# Minibinder substitutions against a Kunitz trypsin inhibitor

The target was a Kunitz trypsin inhibitor from Thalictroideae.

Target sequence: MVYFAKKTLLWFVLANPLFIVAQPPTPVLDTAGQPLRAGAGYYIVPNASNRGGTVTLVSRNNSCPLFVGQENTVGAAGLPVIFTPDIASAIIGESRDFTVTFDASTTCIQSTEWALESNPSSQERTLITTGVGSARKLYLRIDRDANGYKLVFCPSNCPTCRFRCGDVGVYTDRTGMRILALYYPPALPVVFRRA

Starting binder sequence: MEFKLADNKEIAIIKRKGKKYEPATASLTPIDDDTYKLKVVKNKNGKPIKTYDGPIYDVADKLKKKKSKINFIVPDEDGELLTVTIR

Computed backbone of the complex, before any changes:
């Protein structure tokens, strides 16, 4: 009788701590100190002095699909993006997976959802393009980095995947065009400005 | 249906270099269920200058949501991307 009651009480205590293990994610904050909201528009602004402008769409060889790039001119307006969490949420949490889409209409039939280049020519980097469809969805997350944030590829829902986590940096091609690239250090430091 | 933005409205054209803002008019005309035709005309010193006339994609959902700000990304005559913003 006493042993049975003691064992039952211990079971309740141990089971309850398992439900408390997961802590709510820390919200990613915009430049006004407010949580990023899913479905709202944001500019992705470099948090590095003297190097480039806001994240935007770029055209390689005047062709489609468009790529995810960066304005060359400091202070140049880019395009707003919309974050869509993988797991439904009203806000964007740190280190939680989402997809990214530009809030723009283009002359390319492909969507402006961010994607990985399907046939990278470099063994050490992968360019970020748009519009390759659902078969190649790119899940990113936002992590803290010094006094701001960085974009990170580290999908949490693929236990059998053989890829490693990597940061999003900026590759400059031979024409001077700045293109966001996975596995290309240093990571682009960013802040988020509400559109 | 024809979406006319030009009845006494200005549309800012943001060139990639130099952050130049130019007033313009735009009209949006359905071609089929998912495709619109976008015509962008600058009005400089009373002279209309056609900047773009062609297909534009991913518009229907934005019109359905009655967005007050729609960004159109179109090539200029040199192939450089312009942002045409409807206010």
């Amino acid at each position: 009788m006493v042993y049975f009651a003691k064992k039952t009480l211990l079971w309740f205590v141990l089971a309850n701590p398992l439900f408390i293990v997961a802590q709510p994610p820390t919200p990613v904050l915009d430049t006004a100190g407010q949580p990023l909201r899913a479905g709202a528009g944001y500019y992705i602004v470099p948090n590095a002095s003297n190097r480039g402008g806001t994240v935007t769409l770029v055209s390689r060889n005047n062709s489609c699909p468009l790529f995810v790039g960066q304005e060359n001119t400091v202070g140049a307006a880019g395009l707003p993006v919309i974050f869509t969490p993988d797991i439904a949420s009203a806000i964007i949490g740190e280190s939680r997976d989402f997809t990214v889409t530009f809030d723009a209409s283009t002359t390319c039939i492909q969507s402006t959802e961010w994607a990985l280049e399907s046939n990278p020519s470099s063994q050490e980097r992968t360019l970020i393009t748009t519009g390759v469809g659902s078969a190649r969805k790119l899940y990113l997350r936002i992590d803290r980095d010094a006094n701001g944030y960085k974009l990170v590829f580290c999908p949490s829902n693929c236990p059998t995947c053989r890829f490693r986590c990597g940061d999003v940096g900026v590759y400059t091609d031979r024409t001077g065009m700045r293109i966001l690239a996975l596995y290309y250090p240093p990571a682009l430091p960013v802040v988020f400005r509400r559109a | 249906m024809e979406f006319k933005l030009a009845d006494n409205k200005e549309i800012a054209i943001i060139k990639r270099k130099g952050k130049k803002y130019e007033p313009a008019t735009a009209s949006l005309t359905p071609i089929d269920d998912d495709t619109y035709k976008l015509k962008v005309v600058k009005n400089k010193n009373g002279k209309p200058i056609k900047t773009y006339d062609g297909p534009i994609y991913d518009v229907a959902d934005k019109l359905k949501k009655k967005k007050s700000k729609i960004n159109f990304i179109v090539p200029d005559e040199d192939g450089e991307l312009l942002t045409v913003t409807i206010r």

All structures and binding effects here were computed, and none was tested experimentally.

## G18D, D58R, K67L, V74I

In the starting binder, Asp58 hydrogen-bonded through its backbone to target Ser105, Lys67 formed a salt bridge with target Asp103, and Val74 rested on target Thr107. Gly18 had no steady contact.

Honestly, this mutant looked like an improvement in predicted binding, and it became the working design. Arg58 kept the Ser105 bond, added one to the backbone of target Ile109, and lay against Gln110 and Ser111. Its longer reach may have outweighed the lost salt bridge. Ile74 stayed on Thr107, while Asp18 and Leu67 made no steady contact.

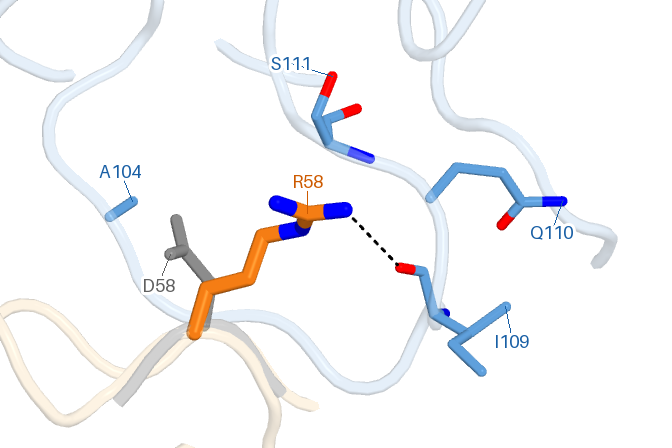
D58R near target Ile109, Gln110 and Ser111, with the old side chain gray, the new one orange and target residues blue. Throughout, dashed lines are the polar contacts of just the one model drawn; the description keeps to bonds found in a majority of the models.

## I13S, I56V, K69T, I73V

Binder Ile56 touched target Ser105 and Thr106. Ile73 paired backbones with target Ser105 and Thr107 and packed against Leu79, Ala104 and Thr106. Ile13 and Lys69 lacked steady contacts.

For this variant, the predicted strength of binding grew, and it became the working design. Val56 shed Ser105 and Val73 shed Ala104. Elsewhere, binder Lys15 gained a salt bridge to target Glu71 and Lys17 gained hydrogen bonds to Gln70 and Asn72, though Lys19 left Ala76. The smaller valines perhaps let the binder settle differently.

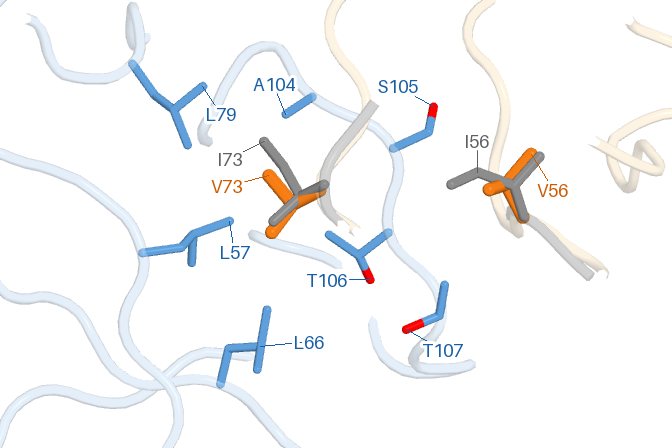
I73V and I56V near target Leu79 and Ala104 through Thr107.

## D18S, P55Y

Binder Asp18 by now hydrogen-bonded to target Glu71, Asn72 and Thr73, despite sharing the charge of Glu71. Pro55 only grazed target Thr107.

When D18S and P55Y were introduced, the modeled complex was weaker. Ser18 held no steady contact, binder Lys17 lost its hold on target Gln70 through Asn72, and Tyr55 remained marginal. Aspartate had probably been anchoring this binder loop.

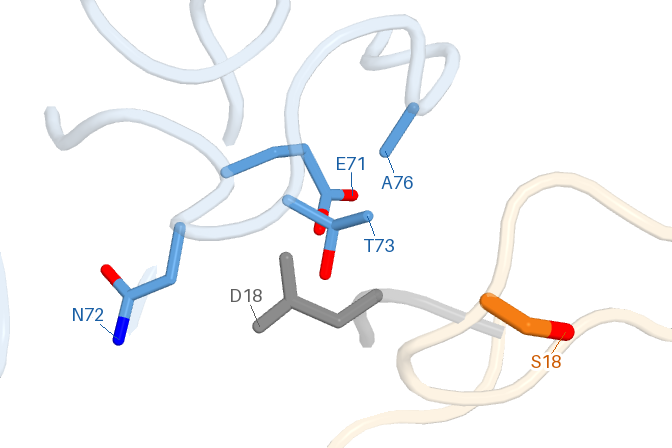
D18S beside target Glu71, Asn72 and Thr73.

## K17Y, Y52Q, R58S, G79Y

Binder Lys17 engaged target Gln70 through Asn72, and Arg58 reached target Ile109 through Ser111. Tyr52 lay on target Thr107, and Gly79 brushed target Asn62.

These substitutions were expected to lower affinity sharply. The binder could not be placed reliably, so no new contacts could be read. Losing long polar side chains at two separate patches was a plausible cause.

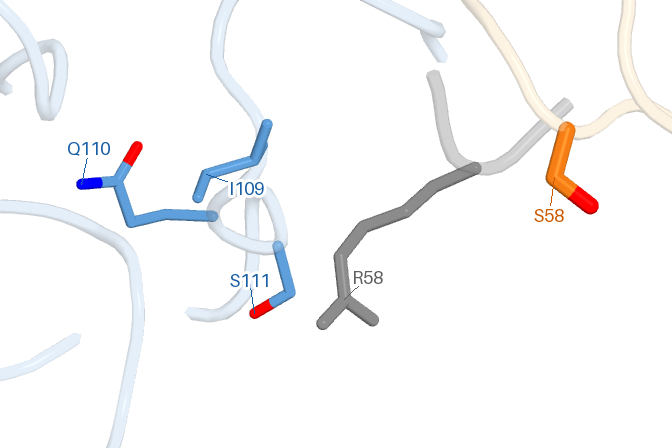
R58S laid onto the working design's pose, near target Ile109, Gln110 and Ser111.

## D18L, R58N

Binder Asp18 bonded to target Glu71 through Thr73, and Arg58 to target Ser105 and Ile109.

With the binder modified through D18L and R58N, its predicted affinity fell steeply, and no dependable pose emerged. Leucine's side chain cannot hydrogen-bond, and asparagine was probably too short to replace arginine.

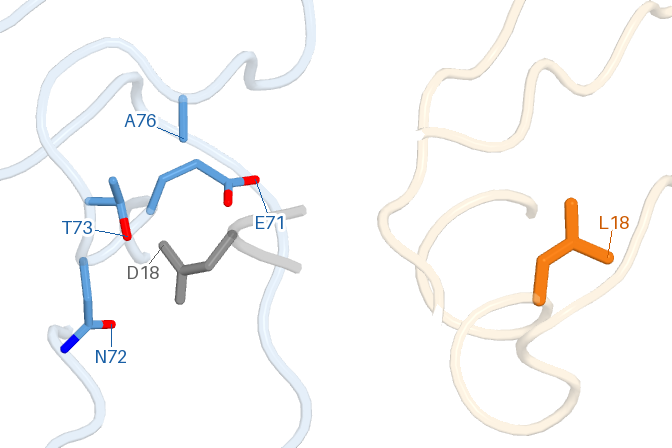
D18L overlaid on the working design's pose, beside target Glu71, Asn72 and Thr73.

## D18N, V73I

Binder Asp18 sat near the like-charged target Glu71 while bonding to Thr73. Val73 packed against target Leu79 and Thr106.

Honestly, the D18N/V73I mutant looked like a step backward in the predictions. Asn18 removed the repulsion and kept the bonds involving backbone atoms, but lost the packing and side-chain bond with Thr73. Ile73 made the same contacts as valine. The Thr73 interaction may have mattered more than the repulsion, although extra bulk at binder position 73 could also have hurt.

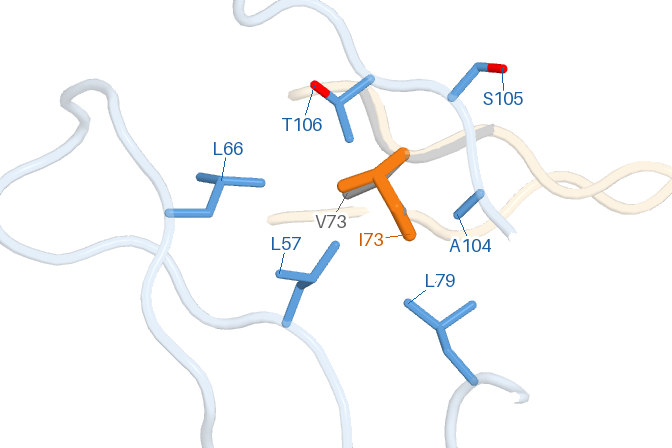
V73I near target Leu66, Leu79 and Thr106.

## P55I, L67K

Binder Pro55 skimmed target Thr107, and Leu67 had no steady partner.

For the P55I/L67K variant, the computed strength of binding grew, making it the working design. Lys67 restored the salt bridge to target Asp103, Ile55 only grazed Thr106 and Thr107, and binder Tyr52 slipped off Thr107. The charge pair was the likeliest benefit, suggesting that the earlier K67L had been carried by its companion substitutions.

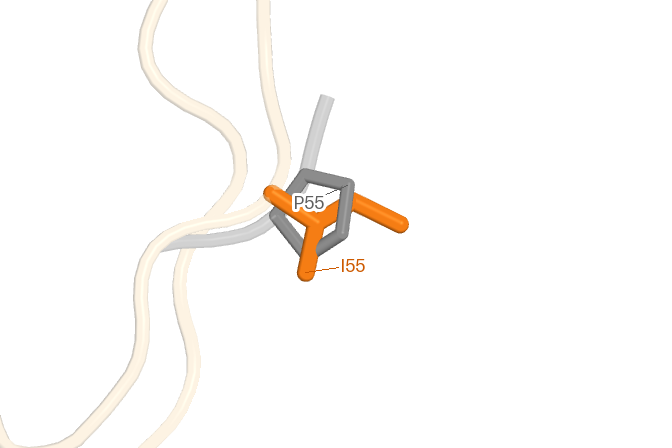
P55I, with no target residue close enough to be drawn.

## Y21T, Y57D, F72Y, D78Y

Binder Tyr57 paired backbones with target Thr106 and covered Thr107 through Ile109. Phe72 touched target Ser105, Asp78 bonded through its backbone to target Asn62, and Tyr21 brushed target Ala77 and Gly78.

When these were introduced, the modeled complex was much weaker. Asp57 contacted Ser105 and Ile109 but lost the backbone pairing, and binder Arg58 lost its hydrogen bonds. Thr21 made no steady contact, while Tyr72 and Tyr78 kept their predecessors' partners. A small charged group probably could not replace the broad ring at binder position 57.

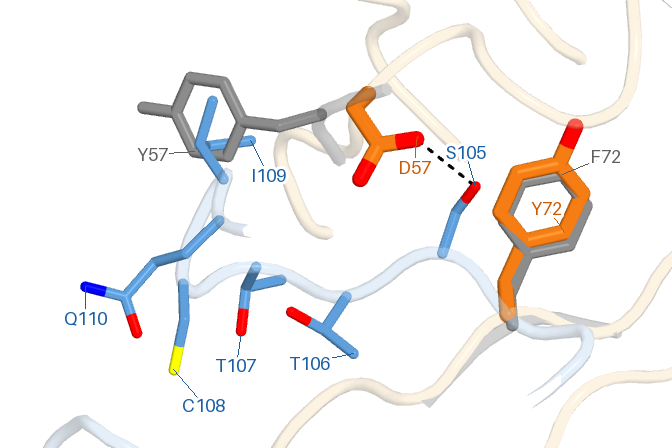
Y57D and F72Y along target Ser105 through Gln110.

## K17R, I55W, K62E, L81I

Binder Lys17 engaged target Gln70 through Asn72, and Ile55 was marginal. Lys62 touched target Ala104, and Leu81 packed against target Val58, Ser59 and Leu66.

This set was expected to lower affinity greatly. Arg17 kept the hydrogen bonds, Ile81 kept the packing, and Trp55 added little. Glu62, however, put negative charge beside target Asp103, a likely source of repulsion. Binder Arg58 also lost its bond to target Ile109, and Val73 left target Leu79.

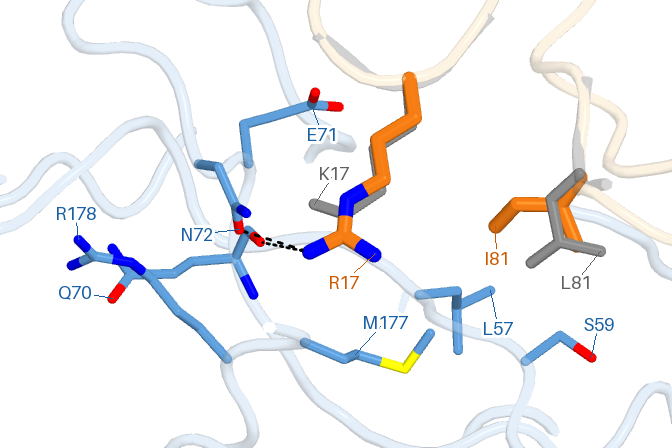
K17R and L81I near target Leu57, Ser59, Gln70 through Asn72, and Met177.

## D18A, Y57V, V59G, D78H

Binder Asp18 bonded to target Glu71 through Thr73, Tyr57 covered target Thr107 through Ile109, and Asp78 bonded to target Asn62. Val59 grazed target Ser105.

Modified this way, the binder's predicted affinity fell heavily. Ala18 touched only Thr73, Val57 only Thr106, and His78 lost the Asn62 bond. Binder Lys17 again let go, which supported the idea that Asp18 steadied its neighbor. Gly59 may also have loosened its helix.

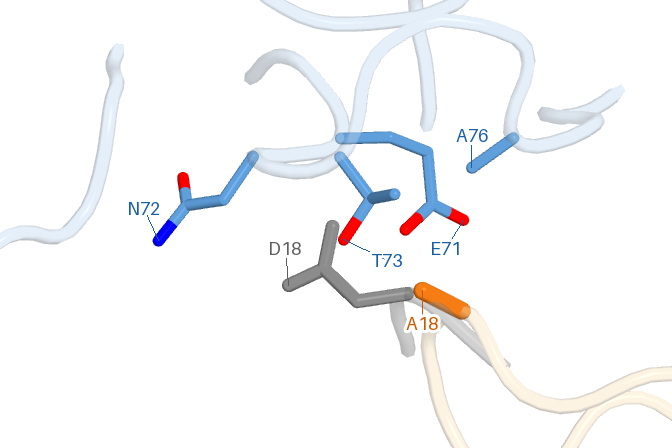
D18A beside target Glu71, Asn72 and Thr73.

## K17L, D18H, R58Y, N71Y

Binder Lys17 and Asp18 held target Gln70 through Thr73, and Arg58 reached target Ile109. Asn71 bonded to the backbones of target Asp103 and Ser105 and packed against Leu79 and Ala104.

Honestly, this mutant looked like a large step backward, with no trustworthy pose predicted. Several hydrogen-bonding side chains changed together, so none could be singled out.

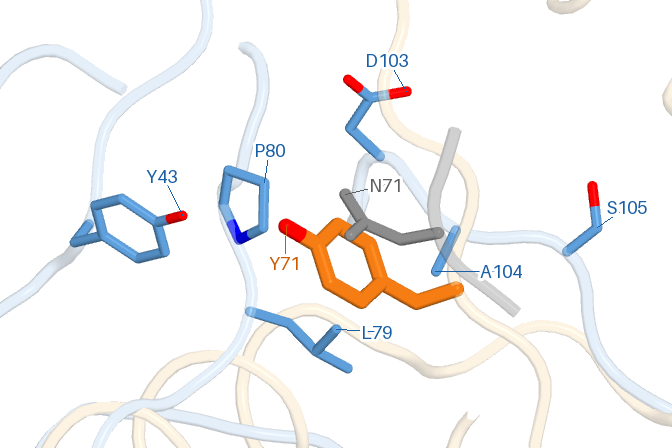
N71Y placed on the working design's pose, near target Leu79, Asp103, Ala104 and Ser105.

## K17Y, I55Q, V56Q, V73T

Binder Val56 and Val73 both packed against target Thr106, with Val73 also on Leu79. Lys17 bonded to target Gln70 and Asn72, and Ile55 was peripheral.

For this variant, the predicted strength of binding shrank drastically, and the binder's placement was uncertain. Polar groups may have been poorly suited to the valines' nonpolar contacts, and the loss of Lys17 could have contributed.

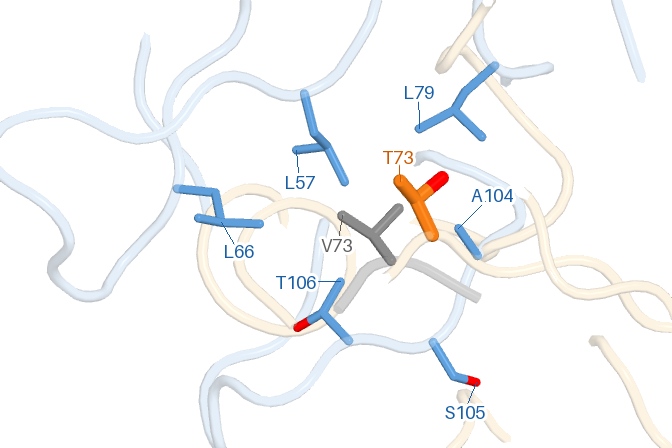
V73T superimposed on the working design's pose, near target Leu66, Leu79 and Thr106.

## D18G, I55P, R58G, P75F

Binder Asp18 held target Glu71 through Thr73, and Arg58 reached target Ile109 through Ser111. Pro75 rested on target Thr107, which Ile55 grazed.

When these were introduced, the modeled complex was far weaker. Gly18 made only glancing contact, and Gly58 kept just the Ser105 backbone bond. Phe75 spread onto target Ser59, Asn62 and Ser63, and Pro55 gained a backbone bond to Thr107, but these gains apparently could not offset the missing polar side chains.

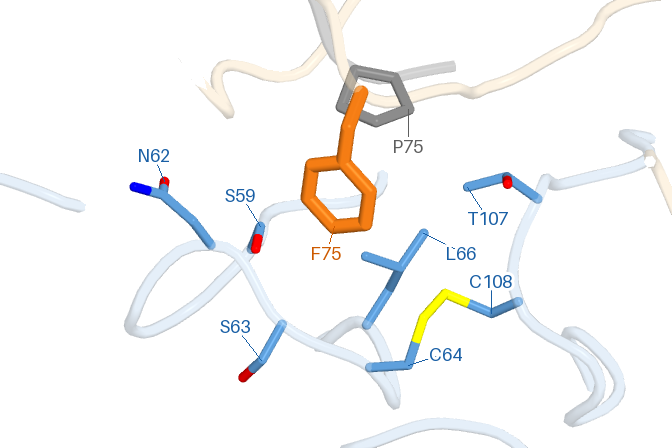
P75F near target Ser59, Asn62, Ser63 and Thr107.

## K17E, R58Y, K62Y, I74L

Binder Lys17 lay against target Glu71, Arg58 spanned target Ile109 through Ser111, Lys62 touched target Ala104, and Ile74 sat on target Thr107.

These substitutions were expected to lower affinity substantially. Glu17 faced the like-charged Glu71, and binder Asp18 lost hydrogen bonds there, plausibly because the loop had become too acidic. Tyr58 held only Ile109, and Leu74 nearly left Thr107. New bonds from Tyr62 to target Asp103 did not rescue the mutant.

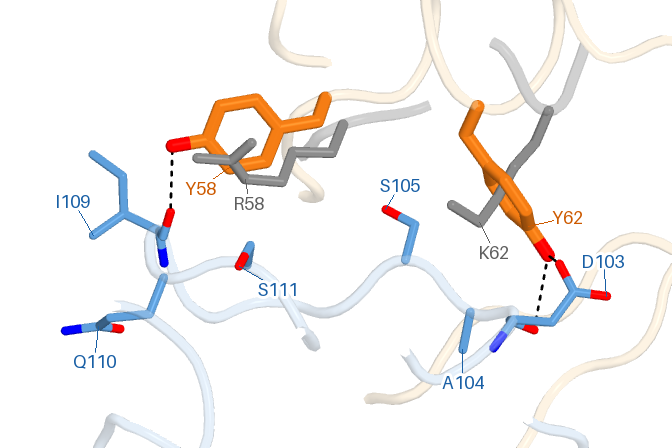
R58Y and K62Y near target Asp103 through Ser105 and Ile109 through Ser111.

## G54P, L81I

Binder Gly54 skimmed target Thr107, and Leu81 packed against target Val58, Ser59 and Leu66.

With the binder modified through G54P and L81I, its computed affinity fell sharply. Pro54 made no steady contact, Ile81 shifted to target Leu57, and binder Tyr57 lost its backbone pairing with target Thr106. Because Ile81 had kept its packing in an earlier mutant, distortion of the strand by proline seemed the likelier cause.

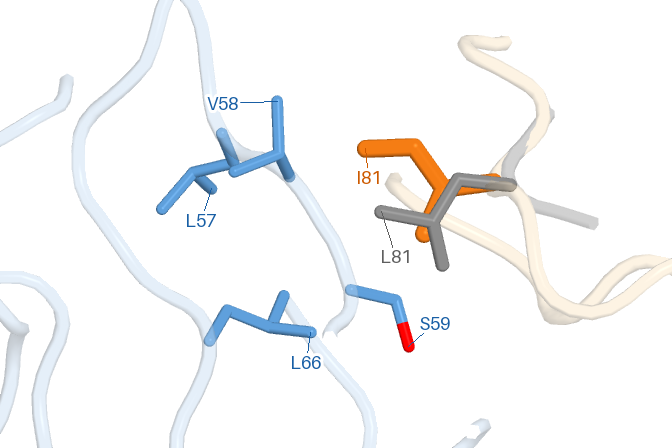
L81I near target Leu57, Val58, Ser59 and Leu66.

## K17Y, Y21T, I55F, N71Q

Binder Lys17 bonded to target Gln70 and Asn72, and Asn71 to the backbones of target Asp103 and Ser105. Tyr21 and Ile55 made only glancing contacts.

Honestly, this mutant looked like a major step backward in predicted binding. Tyr17 made broad contact, reaching target Val58, Met177 and Arg178, but lost the Asn72 bond. Gln71 lost the Asp103 bond, while binder Lys15 and Arg58 lost theirs to target Ala77 and Ile109. Thr21 and Phe55 offered little. The larger side chains may have displaced the polar network.

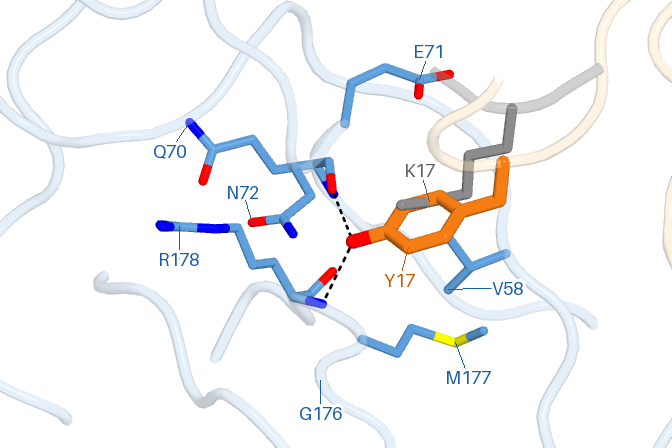
K17Y near target Val58, Gln70 through Asn72, Met177 and Arg178.

## K15A, F72L, D78E, T83I

Binder Lys15 formed a salt bridge with target Glu71 and bonded to the backbone of Ala77. Phe72 touched target Ser105, Asp78 bonded to target Asn62, and Thr83 grazed target Leu79.

For this variant, the predicted strength of binding shrank. Ala15, Leu72 and Glu78 kept only faint contacts. Ile83 packed against target Ala77 through Leu79, and binder Lys17 took over the Glu71 salt bridge while losing its Asn72 bond. These exchanges probably compensated only in part.

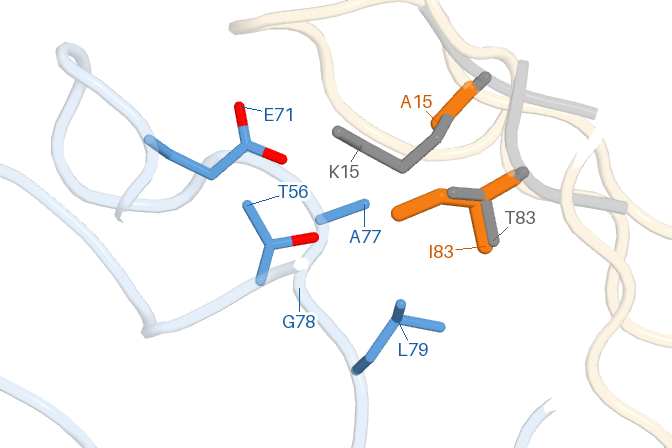
T83I and K15A near target Glu71, Ala77, Gly78 and Leu79.

## K15L, V73Y

Binder Lys15 engaged target Glu71 and Ala77. Val73 sat against target Leu79 and Thr106, its backbone paired with Ser105 and Thr107.

When K15L and V73Y were introduced, the complex was predicted to be much weaker, with no reliable pose. Leucine could not form the salt bridge, and tyrosine was probably too large for the valine's site.

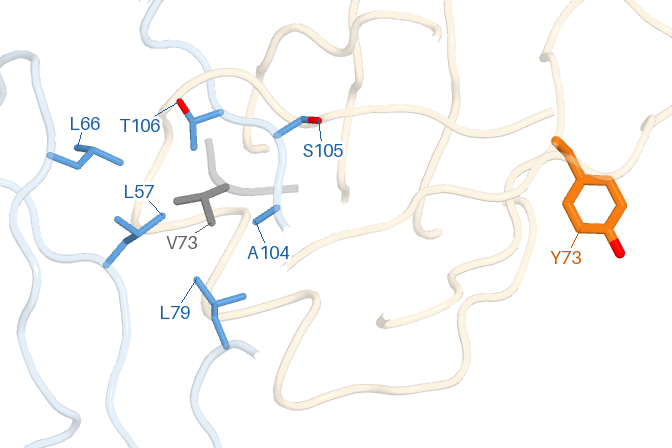
V73Y laid onto the working design's pose, near target Leu66, Leu79 and Thr106.

## The final design

The best design was the P55I/L67K mutant, which differed from the start by I13S, G18D, P55I, I56V, D58R, K69T, I73V and V74I. Its predicted binding was far better than the start's, and its interface was modeled with confidence.

Final sequence: MEFKLADNKEIASIKRKDKKYEPATASLTPIDDDTYKLKVVKNKNGKPIKTYDGIVYRVADKLKKKKSTINFVIPDEDGELLTVTIR

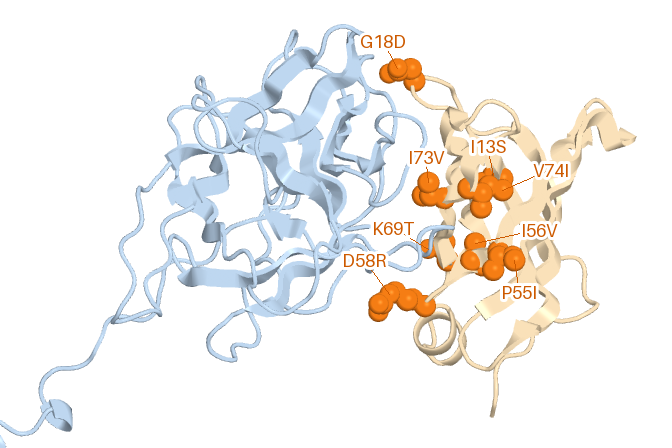
The whole final complex, with the target pale blue, the binder pale orange and side chains that differ from the start as orange spheres.

## What the predictions favored

Substitutions always came in groups, so individual preferences remained inferences. The models favored backbone pairing of binder Tyr57, Asn71 and Val73 with the target's Ser105 to Thr107 segment. Packing around it came from an aromatic ring at binder position 57, small nonpolar residues at 56 and 73, and Phe72, Ile74 and Pro75. Binder Leu81 covered target Val58, Ser59 and Leu66, and the Asp78 backbone bonded to target Asn62.

The favored polar side chains on the binder were lysines at 15 and 17 near target Glu71, aspartate at 18 for target Asn72 and Thr73, a long arginine at 58 for target Ile109 through Ser111, and lysines at 62 and 67 near target Ala104 and Asp103.

The predictions argued against acidic residues at binder positions 17 and 62, replacing Asp18 or Arg58, bulky or polar residues at 73, and proline at 54. Extra contact from large aromatic residues never made up for a disrupted hydrogen-bond network.